User: The target is thiamine diphosphokinase from Gammaproteobacteria.

Target sequence: MTHSSAILLLPGTLVMTERIAHFIKDRALVIAVDGGIEHAKTLNMTPDLWIGDFDSSSRDDQTFYHSIPHIVHPREKSEVDTELAISEAIRRGFNSIIMLGGMGGRLDHQMALLMLPLQYLTTHFIYSDGIQFLETLTDVPHTFPAQKGDLISILPLQNLTGVTLAGTKWPLQDADLNAGFGLSISNEAEETAIEASCQAGRGWLYHAPPPKTVA

Starting minibinder sequence: MDEILAFLAREFERAGNSRQARLMIRQLREAARGKGMSRRDRIEFIRFSVQVLRHEQARQRRRRR

Predicted complex (target, then binder):
Amino acid sequence: MTHSSAILLLPGTLVMTERIAHFIKDRALVIAVDGGIEHAKTLNMTPDLWIGDFDSSSRDDQTFYHSIPHIVHPREKSEVDTELAISEAIRRGFNSIIMLGGMGGRLDHQMALLMLPLQYLTTHFIYSDGIQFLETLTDVPHTFPAQKGDLISILPLQNLTGVTLAGTKWPLQDADLNAGFGLSISNEAEETAIEASCQAGRGWLYHAPPPKTVA
Amino acid sequence: MDEILAFLAREFERAGNSRQARLMIRQLREAARGKGMSRRDRIEFIRFSVQVLRHEQARQRRRRR
């Protein structure tokens, strides 16, 4: 079964990149959360739903987004709006959720997003600001584009069994990785496509271009 | 630091016979003999190997209960 993804546009920094284009091309649902609506123009999307305080939007945003169905929720509960968006995507049958934005600001909110795979055991999550990506490991091999030299890491949230990582300088083949060591398993892309899977347990695959350095 | 690579290969041998451990032993022995790895790649491979070794050692402790 080909997976269709739901995209959540969250408040926070987001950069349009070719890497984002790869992950969003097969989407079937777009939900904007609060000020995350501002990303819709950047990504050339029309959200299917907007959850949050509509009255706080700029006049230009209000004109552009007037026709979008709304679920209006008071701003003092912004974490509730993100949870409402996740619940709505799941209710509509999506098991793949791409969260764009949500980085920066309060650390406890970012931490809550990082822990979602422990609450939604069958949902595939991607979390990105357009430059850095976190993608849940599943028992179905997933391939994503990379460039030689990209940073690749695995971050267990639970003990992982049967981890496979291919296309990197140092592959993993049926590896067991323990949660709670405080250590990620750091690697680097060797090929232009990276494939990853995990037989059991929840964890993140991190990938990003290397930081630029001044000579 | 061929000596460090050889030491790590022996540590993986003690950690067990998992598929990952056998892969690491092969790669570490090749790196210890080969000349095609840059100094930077050698350092990063040692770091990767230490990280994997800690997980393999924890796996060994759990299996021997």
């Amino acid at each position: 079964m080909t997976h269709s993804s739901a995209i959540l546009l969250l408040p926070g920094t987001l950069v349009m990149t070719e890497r984002i284009a790869h992950f969003i091309k097969d989407r079937a649902l777009v939900i904007a959360v609060d000020g995350g609506i501002e990303h819709a123009k950047t990504l050339n999307m029309t959200p299917d739903l907007w959850i949050g305080d509509f009255d706080s939007s700029s006049r230009d945003d209000q004109t552009f987004y007037h026709s979008i169905p709304h679920i209006v929720h008071p701003r003092e509960k912004s974490e509730v709006d993100t949870e409402l968006a996740i619940s709505e995507a799941i209710r509509r049958g999506f098991n793949s959720i791409i969260m764009l934005g949500g980085m920066g600001g309060r650390l406890d909110h970012q931490m809550a997003l990082l822990m979602l795979p422990l609450q939604y055991l069958t949902t595939h999550f991607i979390y990105s600001d357009g430059i850095q990506f976190l993608e849940t490991l599943t028992d179905v091999p997933h391939t994503f584009p990379a460039q030689k030299g990209d940073l690749i890491s695995i971050l267990p949230l639970q003990n992982l069994t049967g981890v496979t990582l291919a296309g990197t300088k140092w592959p993993l083949q049926d590896a067991d990785l323990n949660a709670g060591f405080g250590l990620s398993i750091s690697n680097e892309a060797e090929e232009t496509a990276i494939e990853a899977s995990c037989q059991a347990g929840r964890g993140w695959l991190y990938h990003a271009p290397p930081p630029k350095t001044v000579a | 630091m061929d000596e460090i690579l050889a030491f790590l290969a022996r540590e993986f041998e003690r950690a067990g016979n998992s598929r990952q451990a056998r892969l690491m032993i092969r790669q570490l022995r090749e790196a210890a003999r080969g000349k095609g790895m840059s100094r930077r790649d050698r350092i990063e491979f040692i770091r990767f190997s230490v990280q994997v070794l800690r997980h393999e050692q924890a796996r060994q402790r759990r299996r021997r209960r």

All structures and binding outcomes here are computed predictions, not assay measurements.

Should I prioritize L23Y+F45I+Q51S when choosing which binders to make?

Model: No, deprioritize it; predicted binding falls. In the starting binder, L23 on helix 2 rests against target P171 and Q173. On helix 3, F45 meets target W170, and Q51 hydrogen-bonds to the backbone of target S184 and S186. The candidate has no reliable pose, but serine may be too short to reach that backbone.

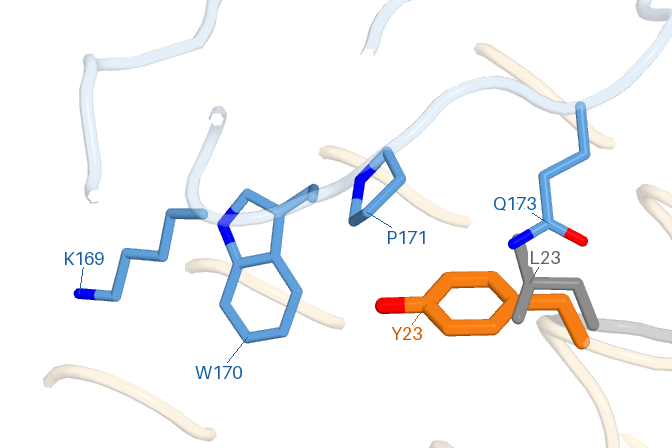
L23Y is shown near target W170, P171 and Q173, with the old side chain gray, the new one orange and target residues blue. The close-ups each come from a single predicted structure, whose polar contacts are dashed; the text counts only contacts that most of the models share.

User: Is it true that R19E+Q20G+Q27M would leave binding unaffected?

Model: No, binding is expected to drop. On binder helix 2, R19 lies against target Q173 and D174, Q20 hydrogen-bonds to the backbone of target P171 and Q173, and Q27 grazes target P171. The new placement is uncertain, though glycine removes a contacting side chain and glutamate could repel target D174.

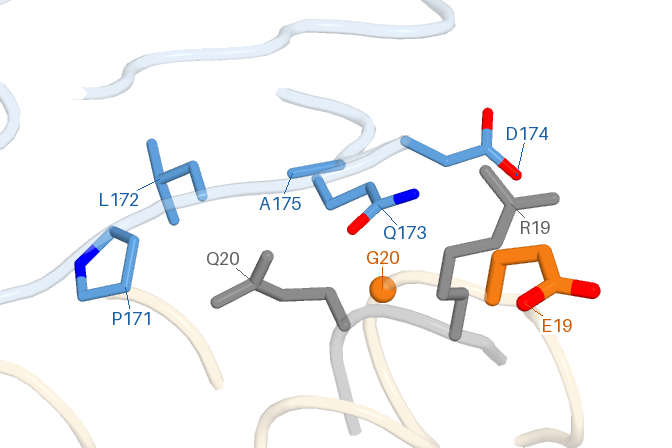
Q20G and R19E are shown with target P171 through A175.

User: Is Q20A+L23R+H55Q an upgrade over the best design so far?

Model: No, it's a predicted downgrade, with no dependable pose. Besides disturbing binder Q20 and L23, it replaces H55 on helix 3, which nestles among target L177, N178, F181 and I185 and hydrogen-bonds to the N178 backbone. Any of the three changes could be responsible.

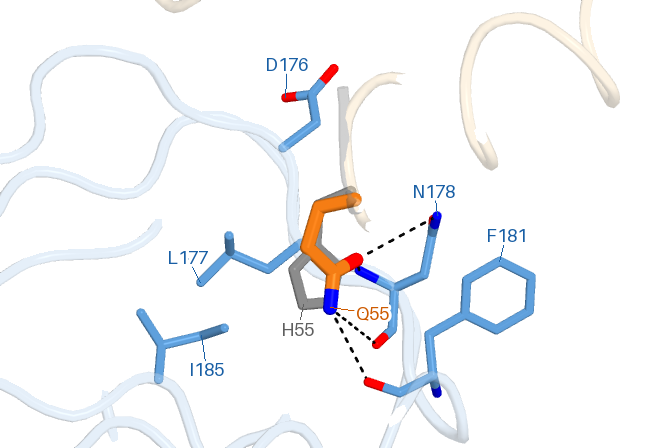
H55Q is shown with target L177, N178, F181 and I185.

User: In deciding what to keep, should I expect Q51N+A58R+R62K to bind worse than the best design so far?

Model: No, predicted binding is about the same, so the starting design stays. Along binder helix 3, the shorter N51 gives up the bonds to target S184 and S186 and meets L183 instead. R58 reaches target N178 as well as F181, while K62 loses arginine's hydrogen bond to N178. Gains and losses may cancel.

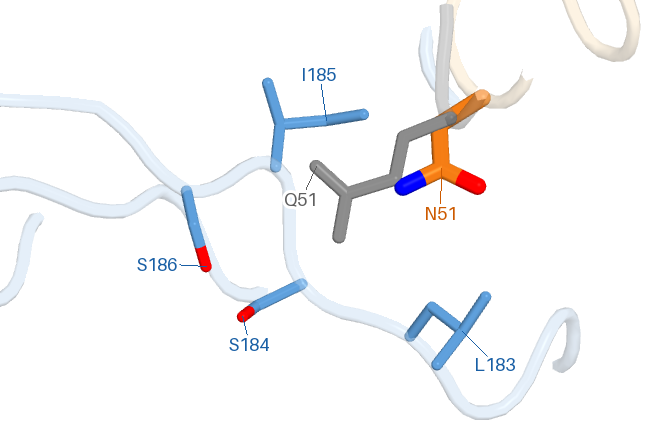
Q51N is shown with target L183 through S186.

User: Predict the consequence of R19K+F45L+R54P for target engagement.

Model: Stronger engagement is predicted, and all three changes carry forward. Binder K19 keeps target Q173 but leaves D174, L45 retains target W170, and P54 settles against target F181, which arginine only brushed. Elsewhere, binder M37 gains W170, and binder R59 gains a salt bridge and backbone hydrogen bond with D174. Proline usually strains a helix, but these added contacts may outweigh that cost.

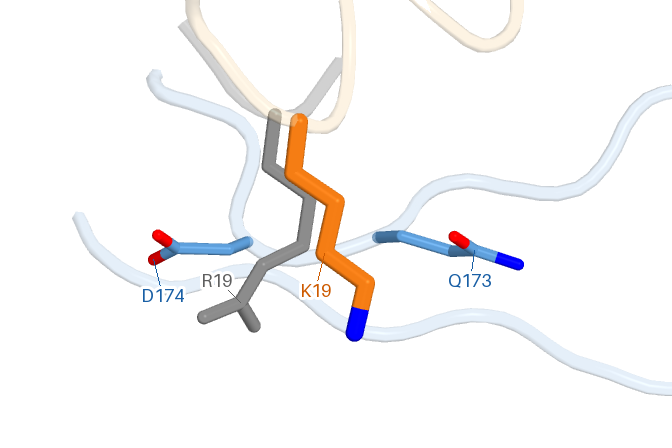
R19K is shown with target Q173 and D174.

User: Should I prioritize I4T+Q27M+A58E?

Model: No, predicted binding falls sharply. Beforehand, binder I4 on helix 1 has no lasting target contact, Q27 skims target K169, W170 and P171, and A58 touches target F181. The candidate cannot be placed reliably, and these modest contacts don't explain so large a loss.

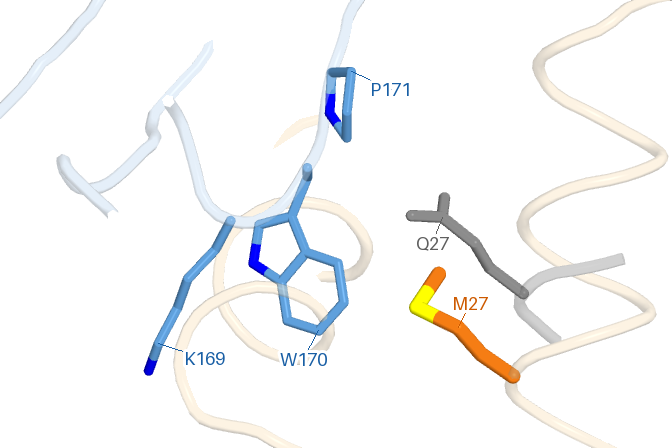
Q27M is overlaid on the earlier design's pose beside target K169, W170 and P171.

User: Would R40E+Q57I+A58E leave binding unaffected?

Model: No, binding is predicted to rise, making this the best design so far. On binder helix 3, R40 sits near the similarly positive target K169, so glutamate plausibly relieves repulsion, although it makes no steady contact itself. Position 57 stays off the interface, and E58 keeps alanine's contact with target F181. Target D176 gains contact with binder H55 but loses a salt bridge to binder R62.

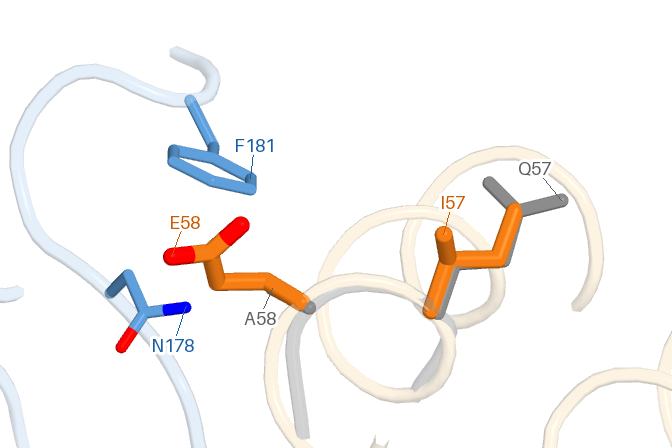
A58E and Q57I are shown with target N178 and F181.

User: Is K19Y+F48Q+H55R an upgrade?

Model: No, it's a large predicted downgrade, without a trustworthy pose. Binder K19 touches target Q173, while F48 on helix 3 covers the hydrophobic target residues W170, L172 and I185. Polar glutamine probably suits that patch poorly, and a long arginine may not fit where binder H55 bonds to the target N178 backbone.

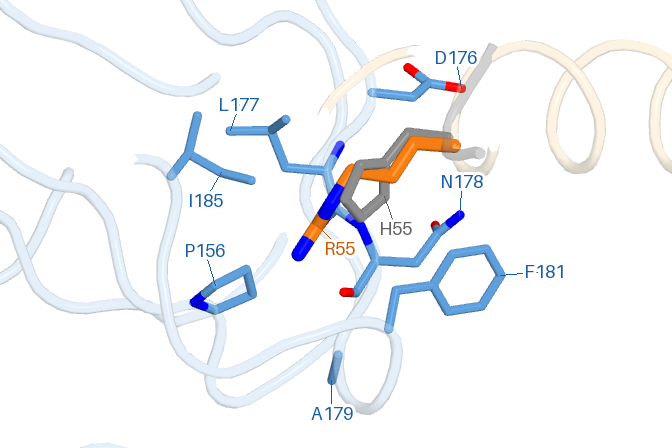
H55R is overlaid on the earlier design's pose near target D176, L177, N178 and F181.

User: Should D41Y+H55N+R62Q bind worse than the best design so far?

Model: Yes, it is predicted to bind worse. On binder helix 3, Y41 trades a salt bridge with target K169 for contact with W170, which binder M37 loses. N55 keeps the backbone bond to target N178 but no longer reaches F181, and Q62 loses arginine's faint contacts. The missing charge pair and histidine ring are plausible causes.

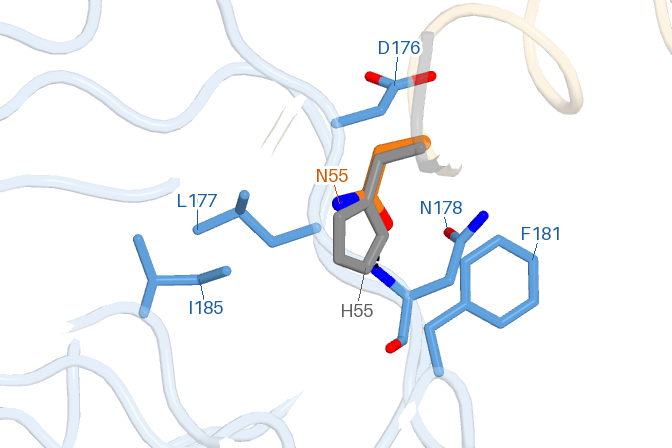
H55N is shown with target D176, L177, N178 and F181.

User: Predict what K19H+V52Y+E56Y does to engagement.

Model: Much weaker engagement is expected. Binder H19 adds a hydrogen bond to target Q173. On helix 3, Y52 presses against target A175 and L177, whereas valine grazed L172 and I185, and Y56 loses a light touch on target D176. Binder M37 and H55 lose target W170 and D176, respectively, so the bulky Y52 may be shifting the fit.

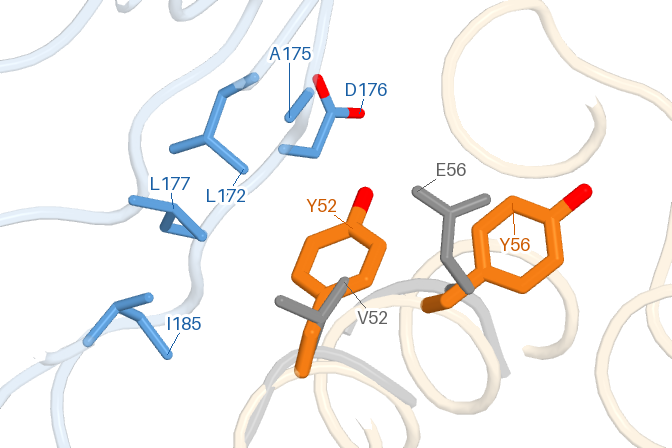
V52Y and E56Y are shown with target L172, A175, D176 and L177.

User: Does E44Q+P54R+H55Q deserve priority?

Model: No, computed binding falls steeply. On binder helix 3, Q44 swaps a salt bridge with target K169 for a hydrogen bond to E188. R54 still meets target F181, and Q55 keeps the backbone bond to target N178 but loses D176. The lost salt bridge may matter, though no change is isolated.

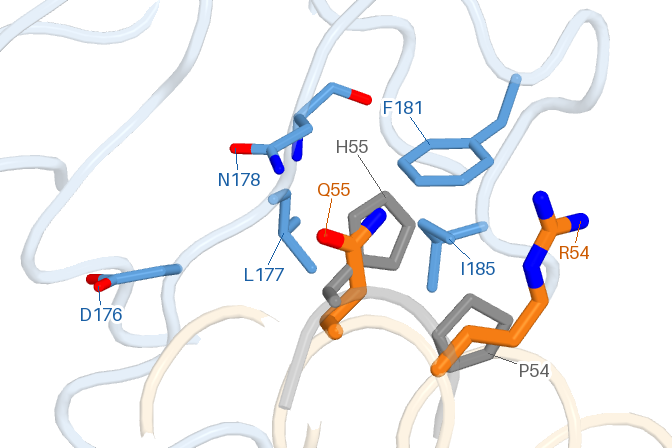
H55Q and P54R are shown with target D176, N178 and F181.

User: Is it true that M37I+L45V+R59F would leave binding unaffected?

Model: No, modelled binding drops greatly. I37, in a binder loop, loses target W170, while V45 keeps it. Binder F59 still touches target D176 but cannot replace arginine's salt bridges to D174 and D176, and this acidic pair probably favors a positive partner. Binder F48 also loses target I185.

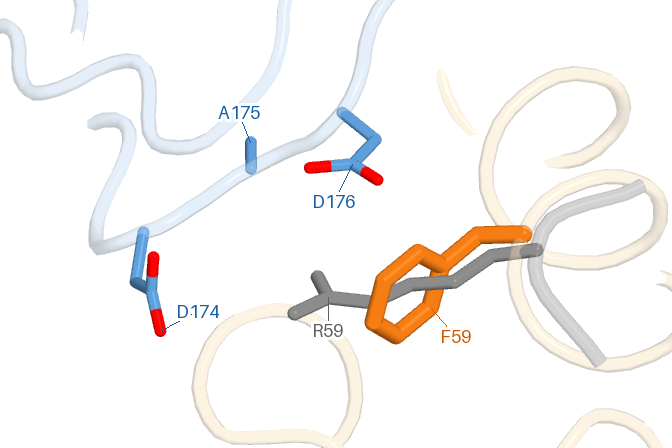
R59F is shown with target D174, A175 and D176.

User: Is D41E+E44R+P54A an upgrade over the best design so far?

Model: No, it's a major predicted downgrade. Binder E41 preserves the salt bridge to target K169, and A54 still meets target F181. Binder R44 pairs with target E188 but puts positive charge beside K169, and binder M37 loses target W170. Complementing K169 may matter more than complementing E188.

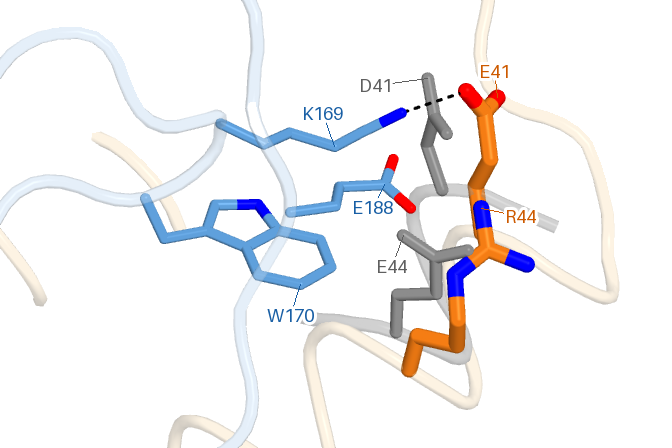
E44R and D41E are shown with target K169, W170 and E188.

User: Should I expect K19E+V52R+H55D to bind worse?

Model: Yes, far worse by prediction, and its pose is unresolved. Binder K19, beside target Q173, reverses charge. V52 borders the hydrophobic target residues L172 and I185, where burying arginine could be costly. Aspartate at binder position 55 lacks histidine's ring and might repel target D176.

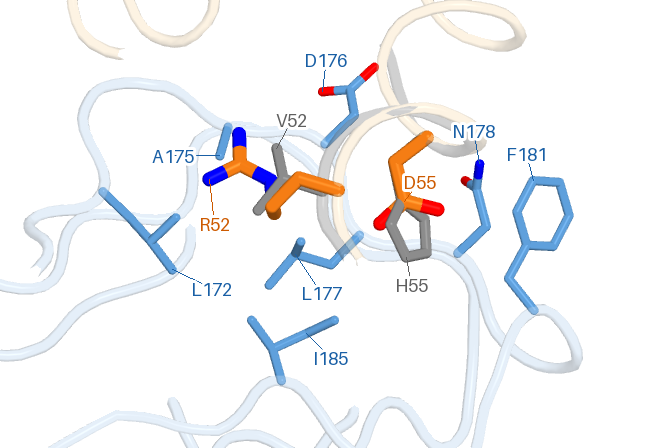
H55D and V52R are overlaid on the earlier design's pose near target L172, D176, N178 and I185.

User: Predict the consequence of E44H+Q51N+R59Q.

Model: The prediction is weaker engagement. Binder H44 hydrogen-bonds to target W170 but forfeits the K169 salt bridge. N51 moves its backbone bond from target S186 to S184, and Q59 hydrogen-bonds to target D176 in place of arginine's salt bridges. Neutral hydrogen bonds seem poor substitutes for these charge pairs.

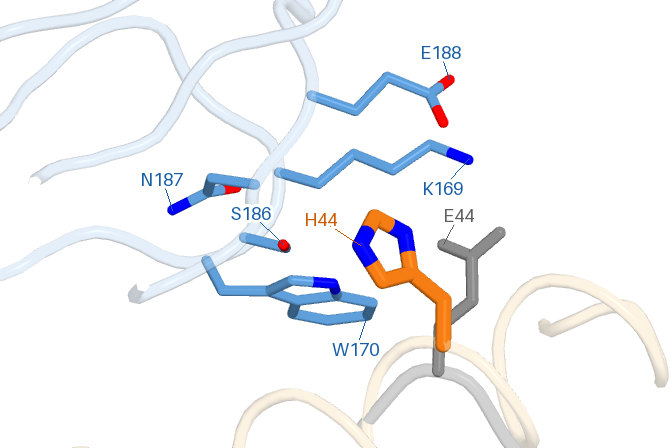
E44H is shown with target K169, W170, N187 and E188.

User: Should I prioritize I4T+E44D+R65Q?

Model: Yes, predicted binding rises, and all three changes are kept. Binder D44 retains the salt bridge to target K169 and hydrogen-bonds to W170 instead of resting against it, though it remains near the negative E188. Binder R47 gains packing against target S186, while F48 loses target I185. Binder positions 4 and 65 make no lasting contact before or after, so the shorter acid is a plausible but unproven cause.

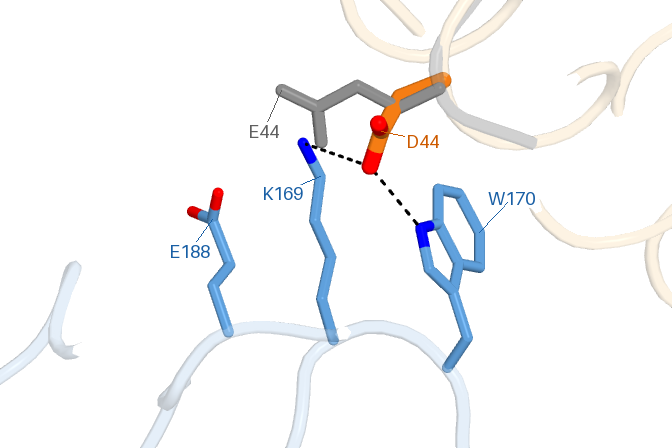
E44D is shown with target K169, W170 and E188.

User: Would L45F+E58Q+R62H leave binding unaffected?

Model: No, a large drop is predicted. Binder F45 still meets target W170, but Q58 only skims target F181 and N178, and H62 loses the hydrogen bond to N178. Binder D44 and R47 lose their hydrogen bonds to target W170 and S186, although F48 regains target I185. The larger ring at 45 may unsettle its neighbors.

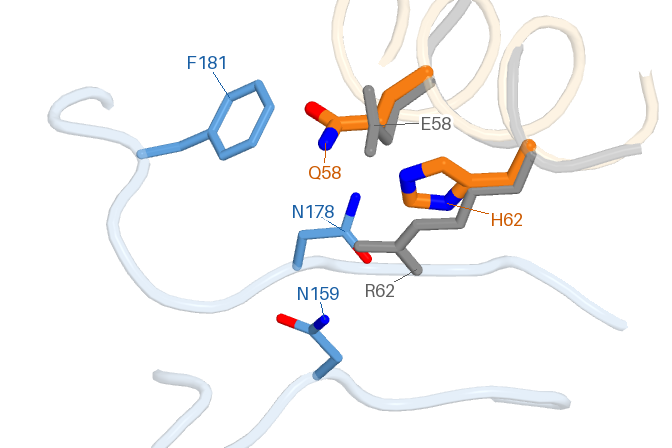
E58Q and R62H are shown with target N159, N178 and F181.

User: Is K19G+F48H+R59Y an upgrade?

Model: No, it's a severe predicted downgrade. Binder G19 scarcely reaches target Q173. H48 keeps target W170 and bonds to the S186 backbone but leaves L172, while binder R47 loses S186. Y59 touches target D176 without arginine's salt bridges. Both hydrophobic cover and charge pairing probably suffer.

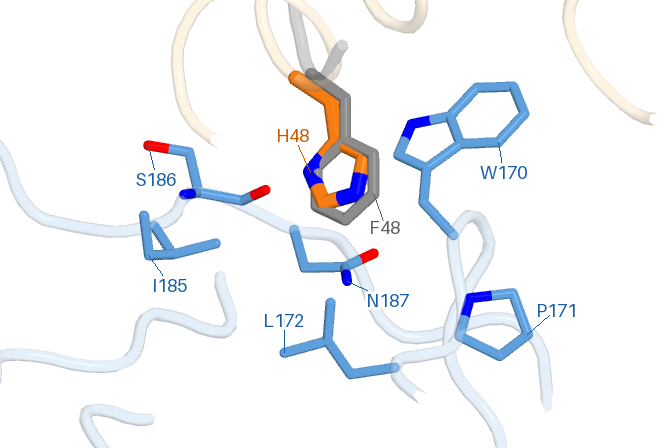
F48H is shown with target W170, L172, I185 and S186.

User: Which design comes out best overall?

Model: The one combining R19K+F45L+R54P, R40E+Q57I+A58E and I4T+E44D+R65Q. It is predicted to bind far better than the start, with a confidently modelled interface.

Final sequence: MDETLAFLAREFERAGNSKQARLMIRQLREAARGKGMSREDRIDLIRFSVQVLPHEIERQRRRRQ

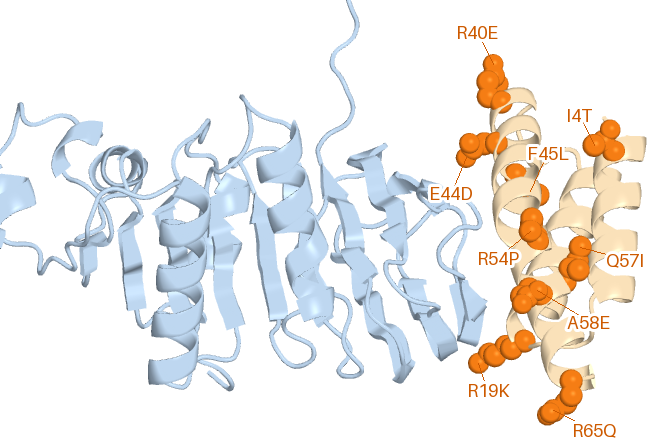
The final complex is shown with the target pale blue, the binder pale orange and side chains that differ from the start as orange spheres.

User: What does this target want from a binder?

Model: Because the changes come in groups, each preference is an inference. The predictions favor a binder helix 3 that matches the target's charges: acids at 41 and 44 facing K169, no positive charge at 40, and arginine at 59 facing D174 and D176.

They also favor hydrophobic cover for target W170 from binder M37, L45 and F48, and histidine at 55, which combines a backbone bond to target N178 with packing against L177 and F181. Binder P54 and E58 add contact with F181. Long polar side chains supply further hydrogen bonds, from binder R47 and Q51 to the target S186 backbone and from R62 to target N178. On helix 2, K19, Q20 and L23 hold the stretch around target Q173.

The predictions argue against replacing binder F48, H55 or R59, removing the negative charge at 41 or 44, shrinking Q20, or putting a bulky residue at 23 or 52.